# Designing a minibinder for the bS18 alanine N-acetyltransferase

The target is the bacterial [ribosomal protein bS18]-alanine N-acetyltransferase.

Target sequence: MPKPRLIELKQSEIGDILLFSDRYRGNELNNLLQKDFVKLYALKCEDQLLGYAVVWFVEKEAQLHWFEIFEPFRGRGLGYTFMGELLSQLRREKIEKVTLEVSEKNTPALRVYKKFGFKRVGMRKNYYPDGSNALLMEITL

Starting binder sequence: MRIVETRREELPDGFRAVVQIYDDGSFTVFILDRYGIIYAVPAPPGKRVRYRLDPERNRVDEFEVVD

Here is the predicted structure of the unmutated complex.
């Protein structure tokens, strides 16, 4: 597989995301991308999207709201590749802190975040509909 | 759009508000706890916002964009 690349996607380019992911429904993602504080990044190999991330920005802080490798491409280390590229991009954008919330049960995501140095800084109890807790994690860039 | 002003306010229990005002007069209100953004709502020019902070549930209630 040729080397994957990080790109920022525009609103006109989200069709494949809506096809491969069920996180955002209807016009939800379109509506988010109209907001100046929201950016959409994707990991792409040639013409194939492999995954995407939704990031919110305020001042020099970024909050990772969604981070996904599409199911057919999981299990190949692409989550690590994507996170490395994303953090490098955020550093180039002069971001000083990245935060996220993740289910304590999401073991694959937790492995990626811990690998890159995200540290647990808190928890919200019974945050998700299934009753699971959200771990609050951050990294200083 | 270009940010022309940022206003910051400390709220009870360690929460913060950040208001980013754009060159067309529109703005976004961010409410943050110590971990990050918990609420973000854009508003059109010339409006004000009202809301109630619920620190026990870590959320914003009754957010309204008003004249």
């Amino acid at each position: 597989m040729p080397k994957p690349r990080l790109i920022e996607l525009k609103q006109s380019e989200i069709g494949d995301i809506l096809l491969f992911s069920d996180r955002y429904r209807g016009n939800e993602l379109n509506n988010l991308l109209q907001k100046d504080f929201v950016k959409l990044y994707a990991l792409k190999c040639e013409d194939q999207l492999l995954g995407y991330a939704v990031v919110w920005f305020v001042e020099k802080e970024a909050q990772l709201h969604w981070f996904e490798i599409f199911e057919p491409f999981r299990g190949r280390g692409l989550g690590y590749t994507f996170m490395g590229e994303l953090l490098s991009q955020l550093r180039r954008e002069k971001i000083e802190k990245v935060t996220l919330e993740v289910s304590e049960k999401n073991t694959p995501a937790l492995r990626v975040y811990k690998k890159f140095g995200f540290k647990r800084v808190g928890m919200r109890k019974n945050y998700y509909p299934d009753g699971s807790n959200a771990l609050l994690m951050e990294i200083t860039l | 759009m270009r940010i022309v002003e940022t206003r910051r306010e400390e709220l009870p229990d360690g929460f913060r508000a950040v208001v980013q005002i754009y060159d067309d007069g529109s703005f976004t209100v961010f409410i943050l706890d110590r971990y990050g953004i918990i609420y973000a709502v854009p508003a059109p020019p010339g409006k004000r916002v009202r809301y109630r902070l619920d620190p026990e549930r870590n959320r914003v209630d009754e957010f309204e964009v008003v004249d």

All structures here are computed, and each effect comes from comparing predicted interfaces, not from measurement.

## The binder's fourth strand and the loop before it

The first variant combines R8I and I37L, and it is predicted to weaken binding. In the starting design, binder R8 forms a salt bridge with target E59, while binder I37 rests against target W56, V58 and Q63 and makes a backbone hydrogen bond to Q63. The variant cannot be placed reliably on the target. Isoleucine cannot replace the charge of R8, but either substitution could be responsible. The starting design remains the current lead.

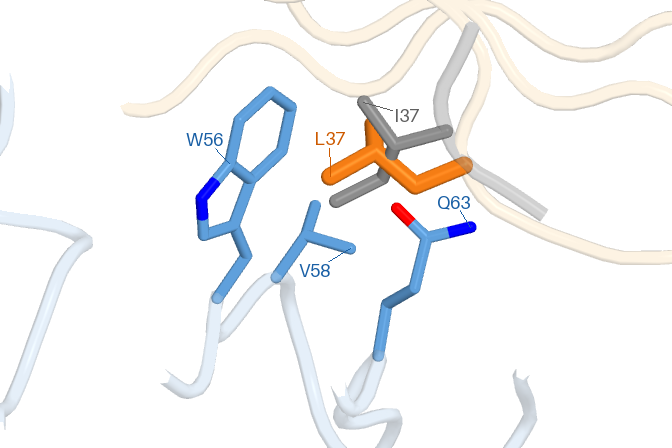
I37L beside target W56, V58 and Q63, with the old side chain gray, the new one orange and target residues blue. Each close-up shows one of several predicted models, with close polar atoms joined by dashes; some don't hold up in repeat predictions, and the text doesn't count them.

Pairing Y35A with I37L is predicted to strengthen binding greatly. Binder Y35, in a loop, lay against target V121, G122 and L136, and alanine keeps only L136. Binder L37 now reaches target Q63, T99, L100, E101 and L136, while its neighbor I38 picks up target W56. Binder G36 gains a backbone hydrogen bond to target T99, and binder Y22 gains a hydrogen bond to target D36, which binder M1 no longer touches.

Removing the bulky tyrosine may let the fourth strand settle into a new position, although neither substitution is tested alone. Both are carried forward in the current lead.

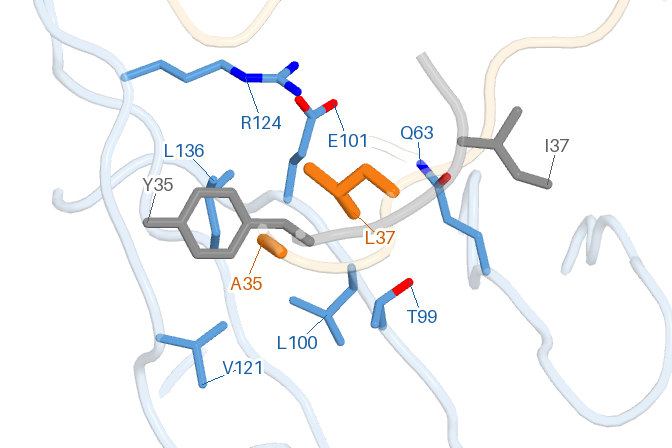
I37L and Y35A with target Q63, T99, L100, E101, V121, R124 and L136.

## The face over target V58 and its acidic neighbors

With R16N and L32F, binding is predicted to weaken sharply. In the current lead, binder R16 pairs with target E61, despite lying near the positive target K97, and binder L32 touches target V58. No dependable bound structure emerges for the variant. Asparagine is short and uncharged, so a lost salt bridge is a plausible cause, though this pair cannot separate that from the effect of the new ring.

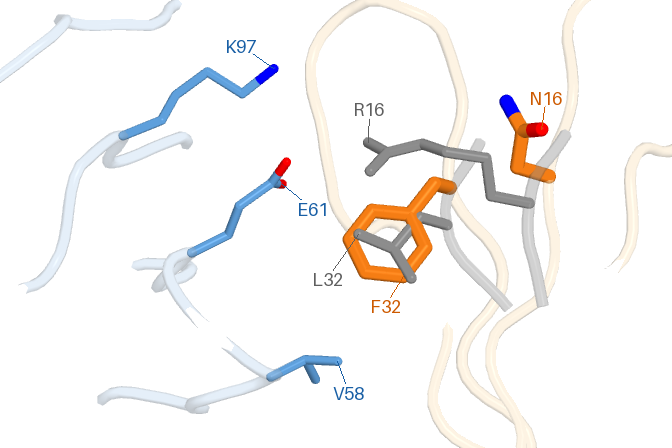
L32F and R16N near target V58, E61 and K97.

R16S together with Q20W is also predicted to weaken binding severely. Serine at binder position 16 makes no lasting contact, leaving target E61 without its arginine partner. Binder Q20 only grazed target E59, whereas tryptophan lies against target D36 and F37. Elsewhere, binder I38 loses target A62 and binder P42 loses target F37. Both replacements of R16 accompany large losses, suggesting that its salt bridge matters more than any repulsion from K97.

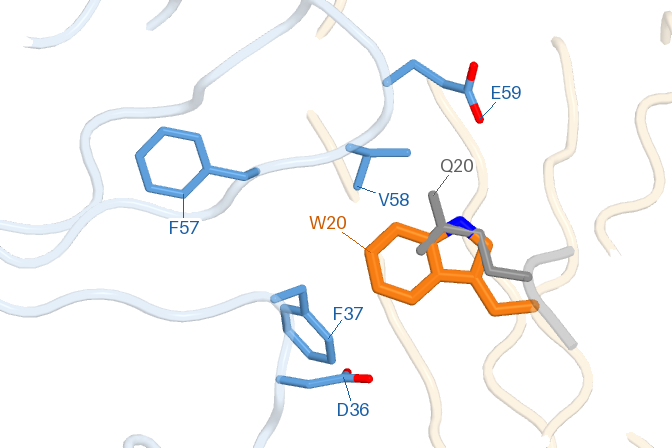
Q20W among target D36, F37, F57, V58 and E59.

A large predicted weakening of binding follows from R8I and L32A. The first removes the salt bridge to target E59, and the second shortens a side chain that covers target V58. The modelled position of the binder becomes uncertain, so no new contacts can be described. R8I has now appeared in two unfavorable variants, which casts suspicion on it, but lost hydrophobic cover could also contribute.

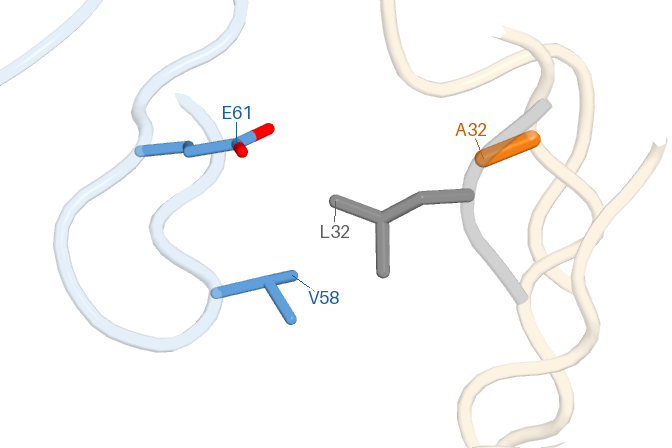
L32A next to target V58 and E61.

## Polar contacts at the two ends of the interface

The variant carrying G36D and L37K is predicted to bind far more weakly. Binder G36 made a backbone hydrogen bond to target T99. Aspartate instead forms a salt bridge with target K97, but sits close to the acidic target E61 and E138. Binder K37 pairs with target E101 and hydrogen-bonds to target Y127, yet it approaches the positive target R124 and gives up leucine's contacts with T99, L100 and L136.

Each new charge thus meets both an opposite and a like charge. Repulsion and lost packing probably outweigh the new salt bridges, and the current lead stands.

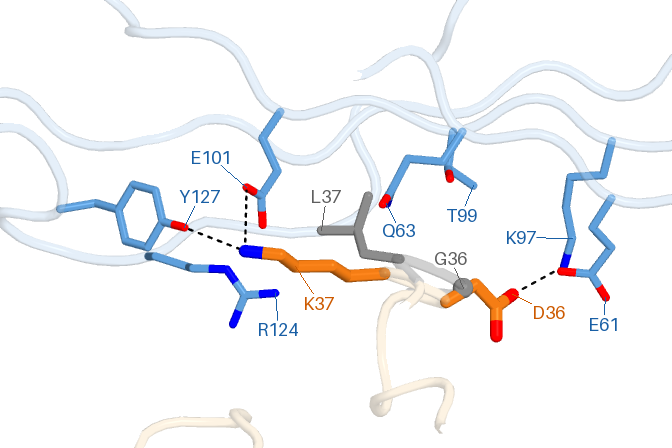
L37K and G36D with target E61, Q63, K97, T99, E101, R124 and Y127.

Q20R with V41L is predicted to strengthen binding. Where glutamine merely brushed target E59, binder R20 forms a salt bridge with target D36, a loop residue that its long, positive side chain can reach. Neither valine nor leucine at binder position 41 makes a persistent target contact. The gain comes even though binder I38 loses target A62, binder P42 loses target F37, and binder Y39 loses a hydrogen bond to target R124.

The salt bridge is the likeliest explanation, although V41L could act through the binder's own fold. Both substitutions join the current lead.

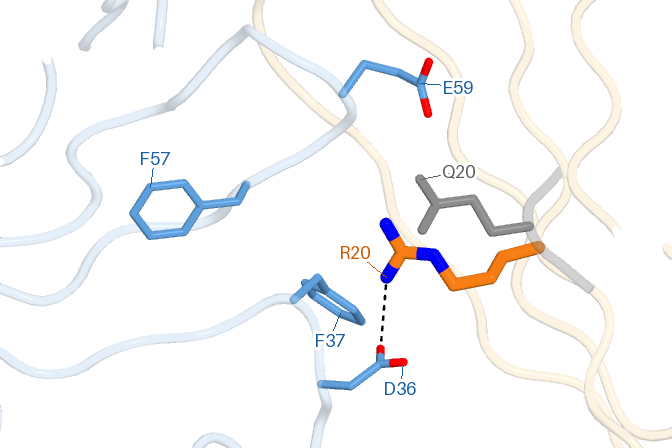
Q20R beside target D36, F37, F57 and E59.

## The surface around target R124 and L136

Introducing V18A and A35F is predicted to weaken binding substantially. Binder V18, on the second strand, fits against target V58 and E59, while alanine hardly reaches V58. At binder position 35, phenylalanine extends beyond target L136 to V121 and G122, recreating the contacts of the original tyrosine. Touching more of the target does not guarantee a better fit: the ring may hinder seating of the fourth strand, and the smaller residue 18 may leave a gap.

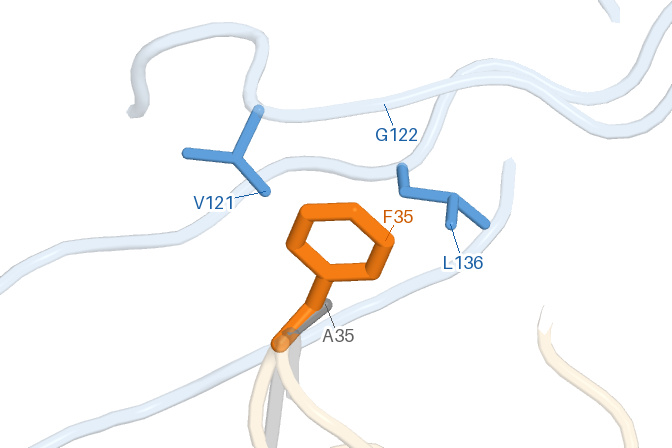
A35F against target V121, G122 and L136.

Y39R and N58D together are predicted to weaken binding. Binder Y39 had only slight contact with target R124, and arginine makes no consistent contact at all. Binder D58 retains the backbone hydrogen bond that N58 made to R124, but gains no salt bridge despite its complementary charge. Binder T28 also loses target F37. These small changes do not clearly explain the result.

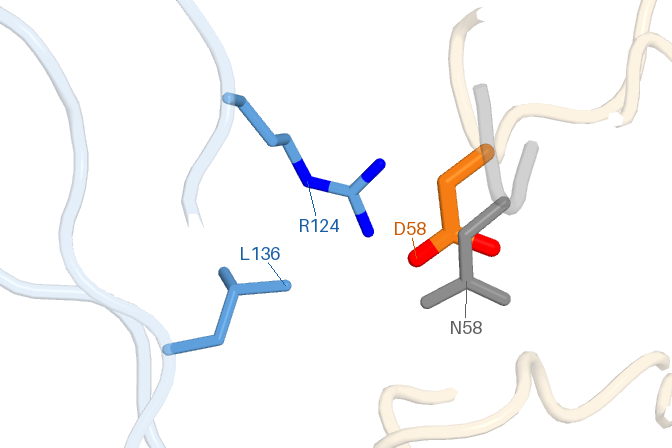
N58D near target R124 and L136.

For R8Y with A35G, the prediction is much weaker binding. Binder Y8 lies against target E59 and hydrogen-bonds to it, but cannot supply arginine's charge. Binder G35 only skims target T99, V121, L136 and E138, where alanine sat firmly on L136. Binder Y39 regains its hydrogen bond to target R124 without rescuing the variant. Glycine may be too small or too flexible here, though the lost salt bridge could equally explain the decline.

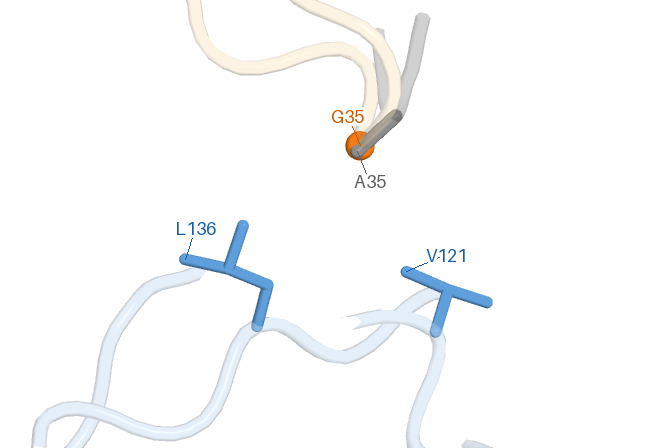
A35G beside target V121 and L136.

## Side-chain shape on the third and fourth strands

Binding is predicted to weaken markedly with L32K and L37V. In the current lead, binder L32 lightly touches target V58 and E61, and binder L37 spans the site from target Q63 to L136. The variant has no trustworthy modelled arrangement on the target. Lysine might seem a match for E61, but it would also bring a charge beside the hydrophobic V58. Valine is shorter than leucine and may not fill its site.

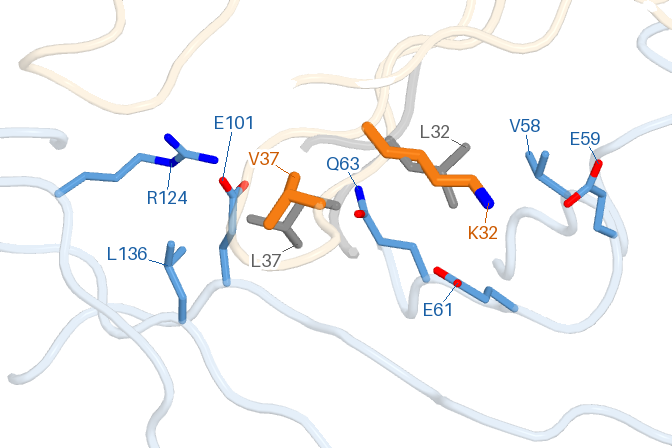
L37V and L32K with target V58, E59, E61, Q63, E101, R124 and L136.

The combination of F15R and L37P is predicted to weaken binding drastically, and its position on the target is unresolved. Binder F15 has no regular target contact, so any effect there may be indirect. Proline at binder position 37 removes leucine's reach and also lacks the backbone NH used in strand pairing. Distortion of the fourth strand is therefore a reasonable guess.

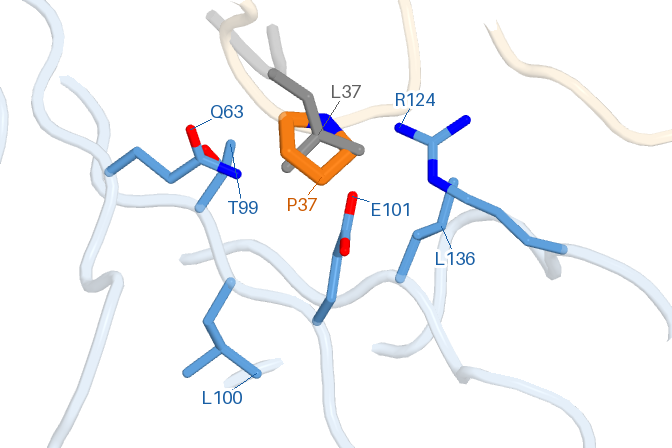
L37P amid target Q63, T99, L100, E101, R124 and L136.

F30W with L37V likewise brings a large predicted weakening of binding. Binder F30 covers target F37 and V58, a hydrophobic patch well suited to a phenyl ring. Again the complex cannot be modelled with confidence. Tryptophan may crowd this patch, but L37V is common to this variant and the one with L32K, so the shorter residue 37 may be enough to explain both.

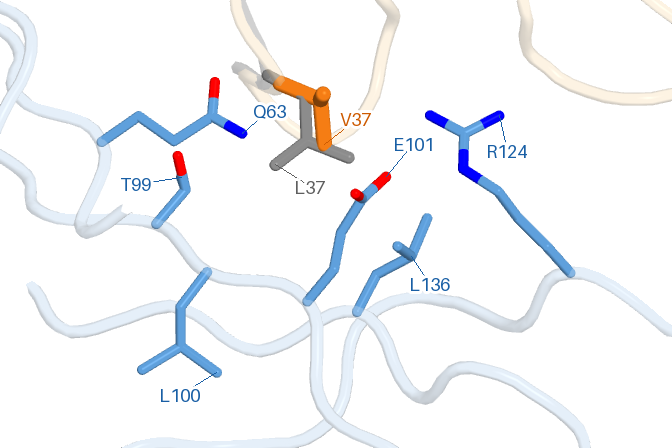
L37V facing target Q63, T99, L100, E101, R124 and L136.

Making D33Q and A40V is predicted to weaken binding considerably. Binder D33 forms a salt bridge with target R124, which glutamine exchanges for a backbone hydrogen bond to target K97. Binder V40 touches target F37 and W56, just as alanine did. Around them, binder L32 gains packing against target V58 and binder Y39 hydrogen-bonds to R124, but binder T28, L37 and I38 lose target F37, T99 and W56, respectively.

The larger valine may push the surfaces apart, or the missing salt bridge may let the binder shift. The current lead is retained.

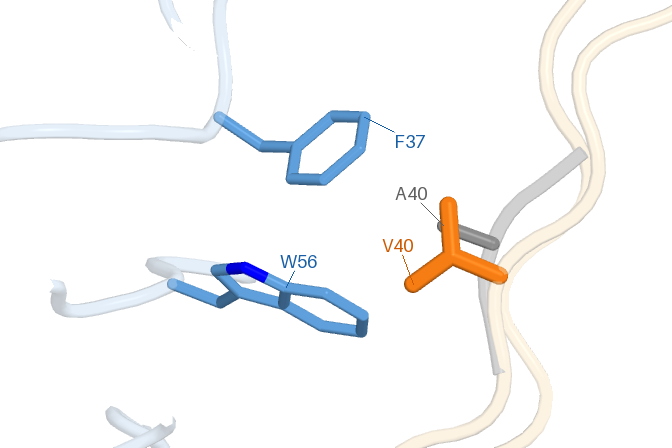
A40V against target F37 and W56.

## Packing from target E59 across to L136

The conservative pair R8K and V18M is predicted to weaken binding. Binder K8 keeps the salt bridge to target E59 and packs against it, binder M18 keeps valine's contacts with target V58 and E59, and binder Y39 gains a hydrogen bond to target R124. The contacts alone do not account for the loss. Arginine's broader charged group or valine's rigidity and preference for strands may matter.

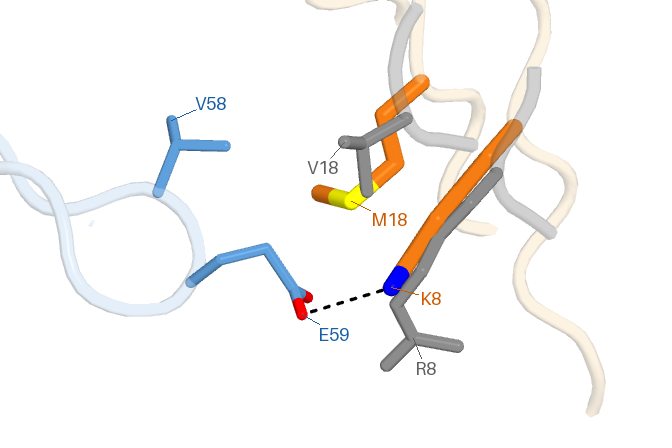
V18M and R8K beside target V58 and E59.

When A17L accompanies L32F, binding is predicted to strengthen. Binder position 17 stays out of steady contact with the target. At binder position 32, phenylalanine turns leucine's glancing contact into packing against target V58 and E61. The ring probably fills spare space, enough to offset the loss of binder T28's contact with target F37 and binder G36's hydrogen bond to target T99.

A17L may contribute through the fold, so the credit cannot be divided. Still, L32F is tolerated here, which points toward R16N as the problem in the earlier pairing, albeit in a different background. Both substitutions enter the current lead.

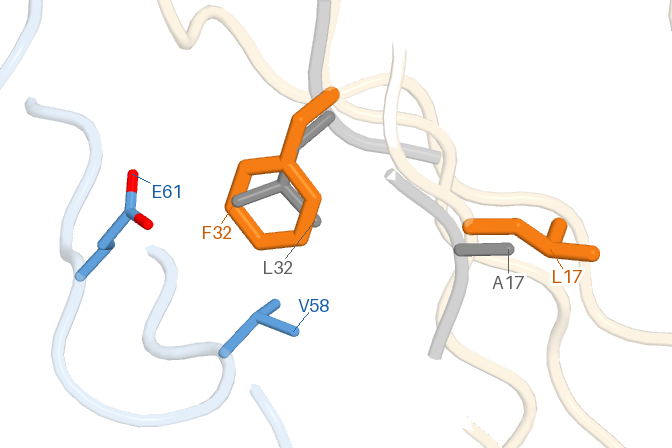
L32F and A17L with target V58 and E61.

L37M with N58I is predicted to weaken binding by a wide margin. Binder M37 keeps target Q63, L100, E101 and L136 but loses T99. Binder I58 makes only marginal contact with target R124, losing asparagine's backbone hydrogen bond. Binder Y39 hydrogen-bonds to R124 instead, again without rescuing the variant. Methionine's flexible, unbranched chain may fit less snugly, and isoleucine may displace the backbone near R124. Neither is kept.

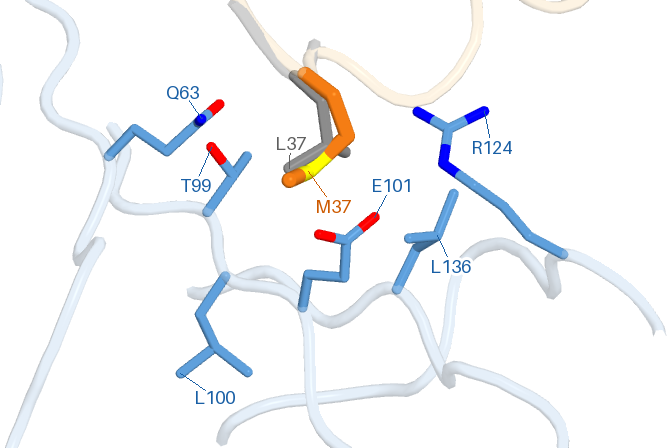
L37M among target Q63, T99, L100, E101, R124 and L136.

## The complete interface

The best design carries A17L, Q20R, L32F, Y35A, I37L and V41L. Its interface is modelled with confidence, and it is predicted to bind far more strongly than the starting design.

Final binder sequence: MRIVETRREELPDGFRLVVRIYDDGSFTVFIFDRAGLIYALPAPPGKRVRYRLDPERNRVDEFEVVD

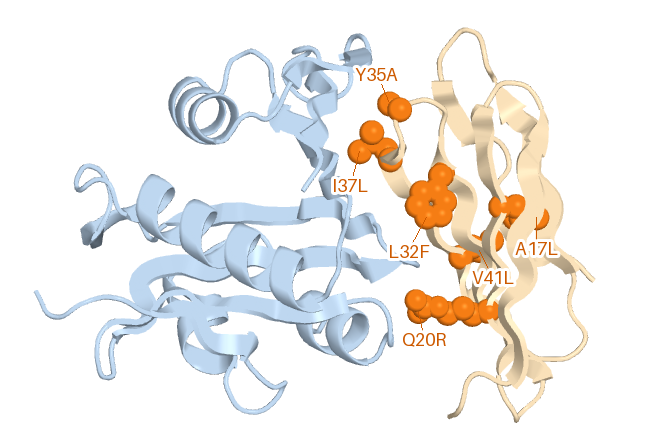
The whole final complex, with the target pale blue, the binder pale orange and side chains that differ from the start shown as orange spheres.

Because substitutions come in pairs, preferences at single positions remain inferences. The predictions favor a closely fitted hydrophobic center over target F37, W56 and V58, supplied by binder V18, F30, F32, I38 and the small A40. Binder I38 also makes a backbone hydrogen bond to target Q63. Next to this center, they favor leucine at binder position 37, reaching target Q63, T99, L100, E101 and L136, with alanine at position 35 against L136.

Around the rim, the predictions favor matched charges: binder R8 with target E59, R16 with E61, R20 with D36, and D33 with R124. Binder Y22 adds a hydrogen bond to target D36, binder R20 adds one to the backbone of target F57, and binder N58 makes a backbone hydrogen bond to target R124.

The modelled results argue against removing those charges, shrinking binder residues 18 or 32, enlarging residues 30 or 40, or placing a ring or glycine at 35. They also disfavor new charges at binder positions 32, 36 and 37, and valine, proline or methionine in place of L37. An added hydrogen bond or salt bridge is unlikely to strengthen predicted binding if it costs the close fit of the strands.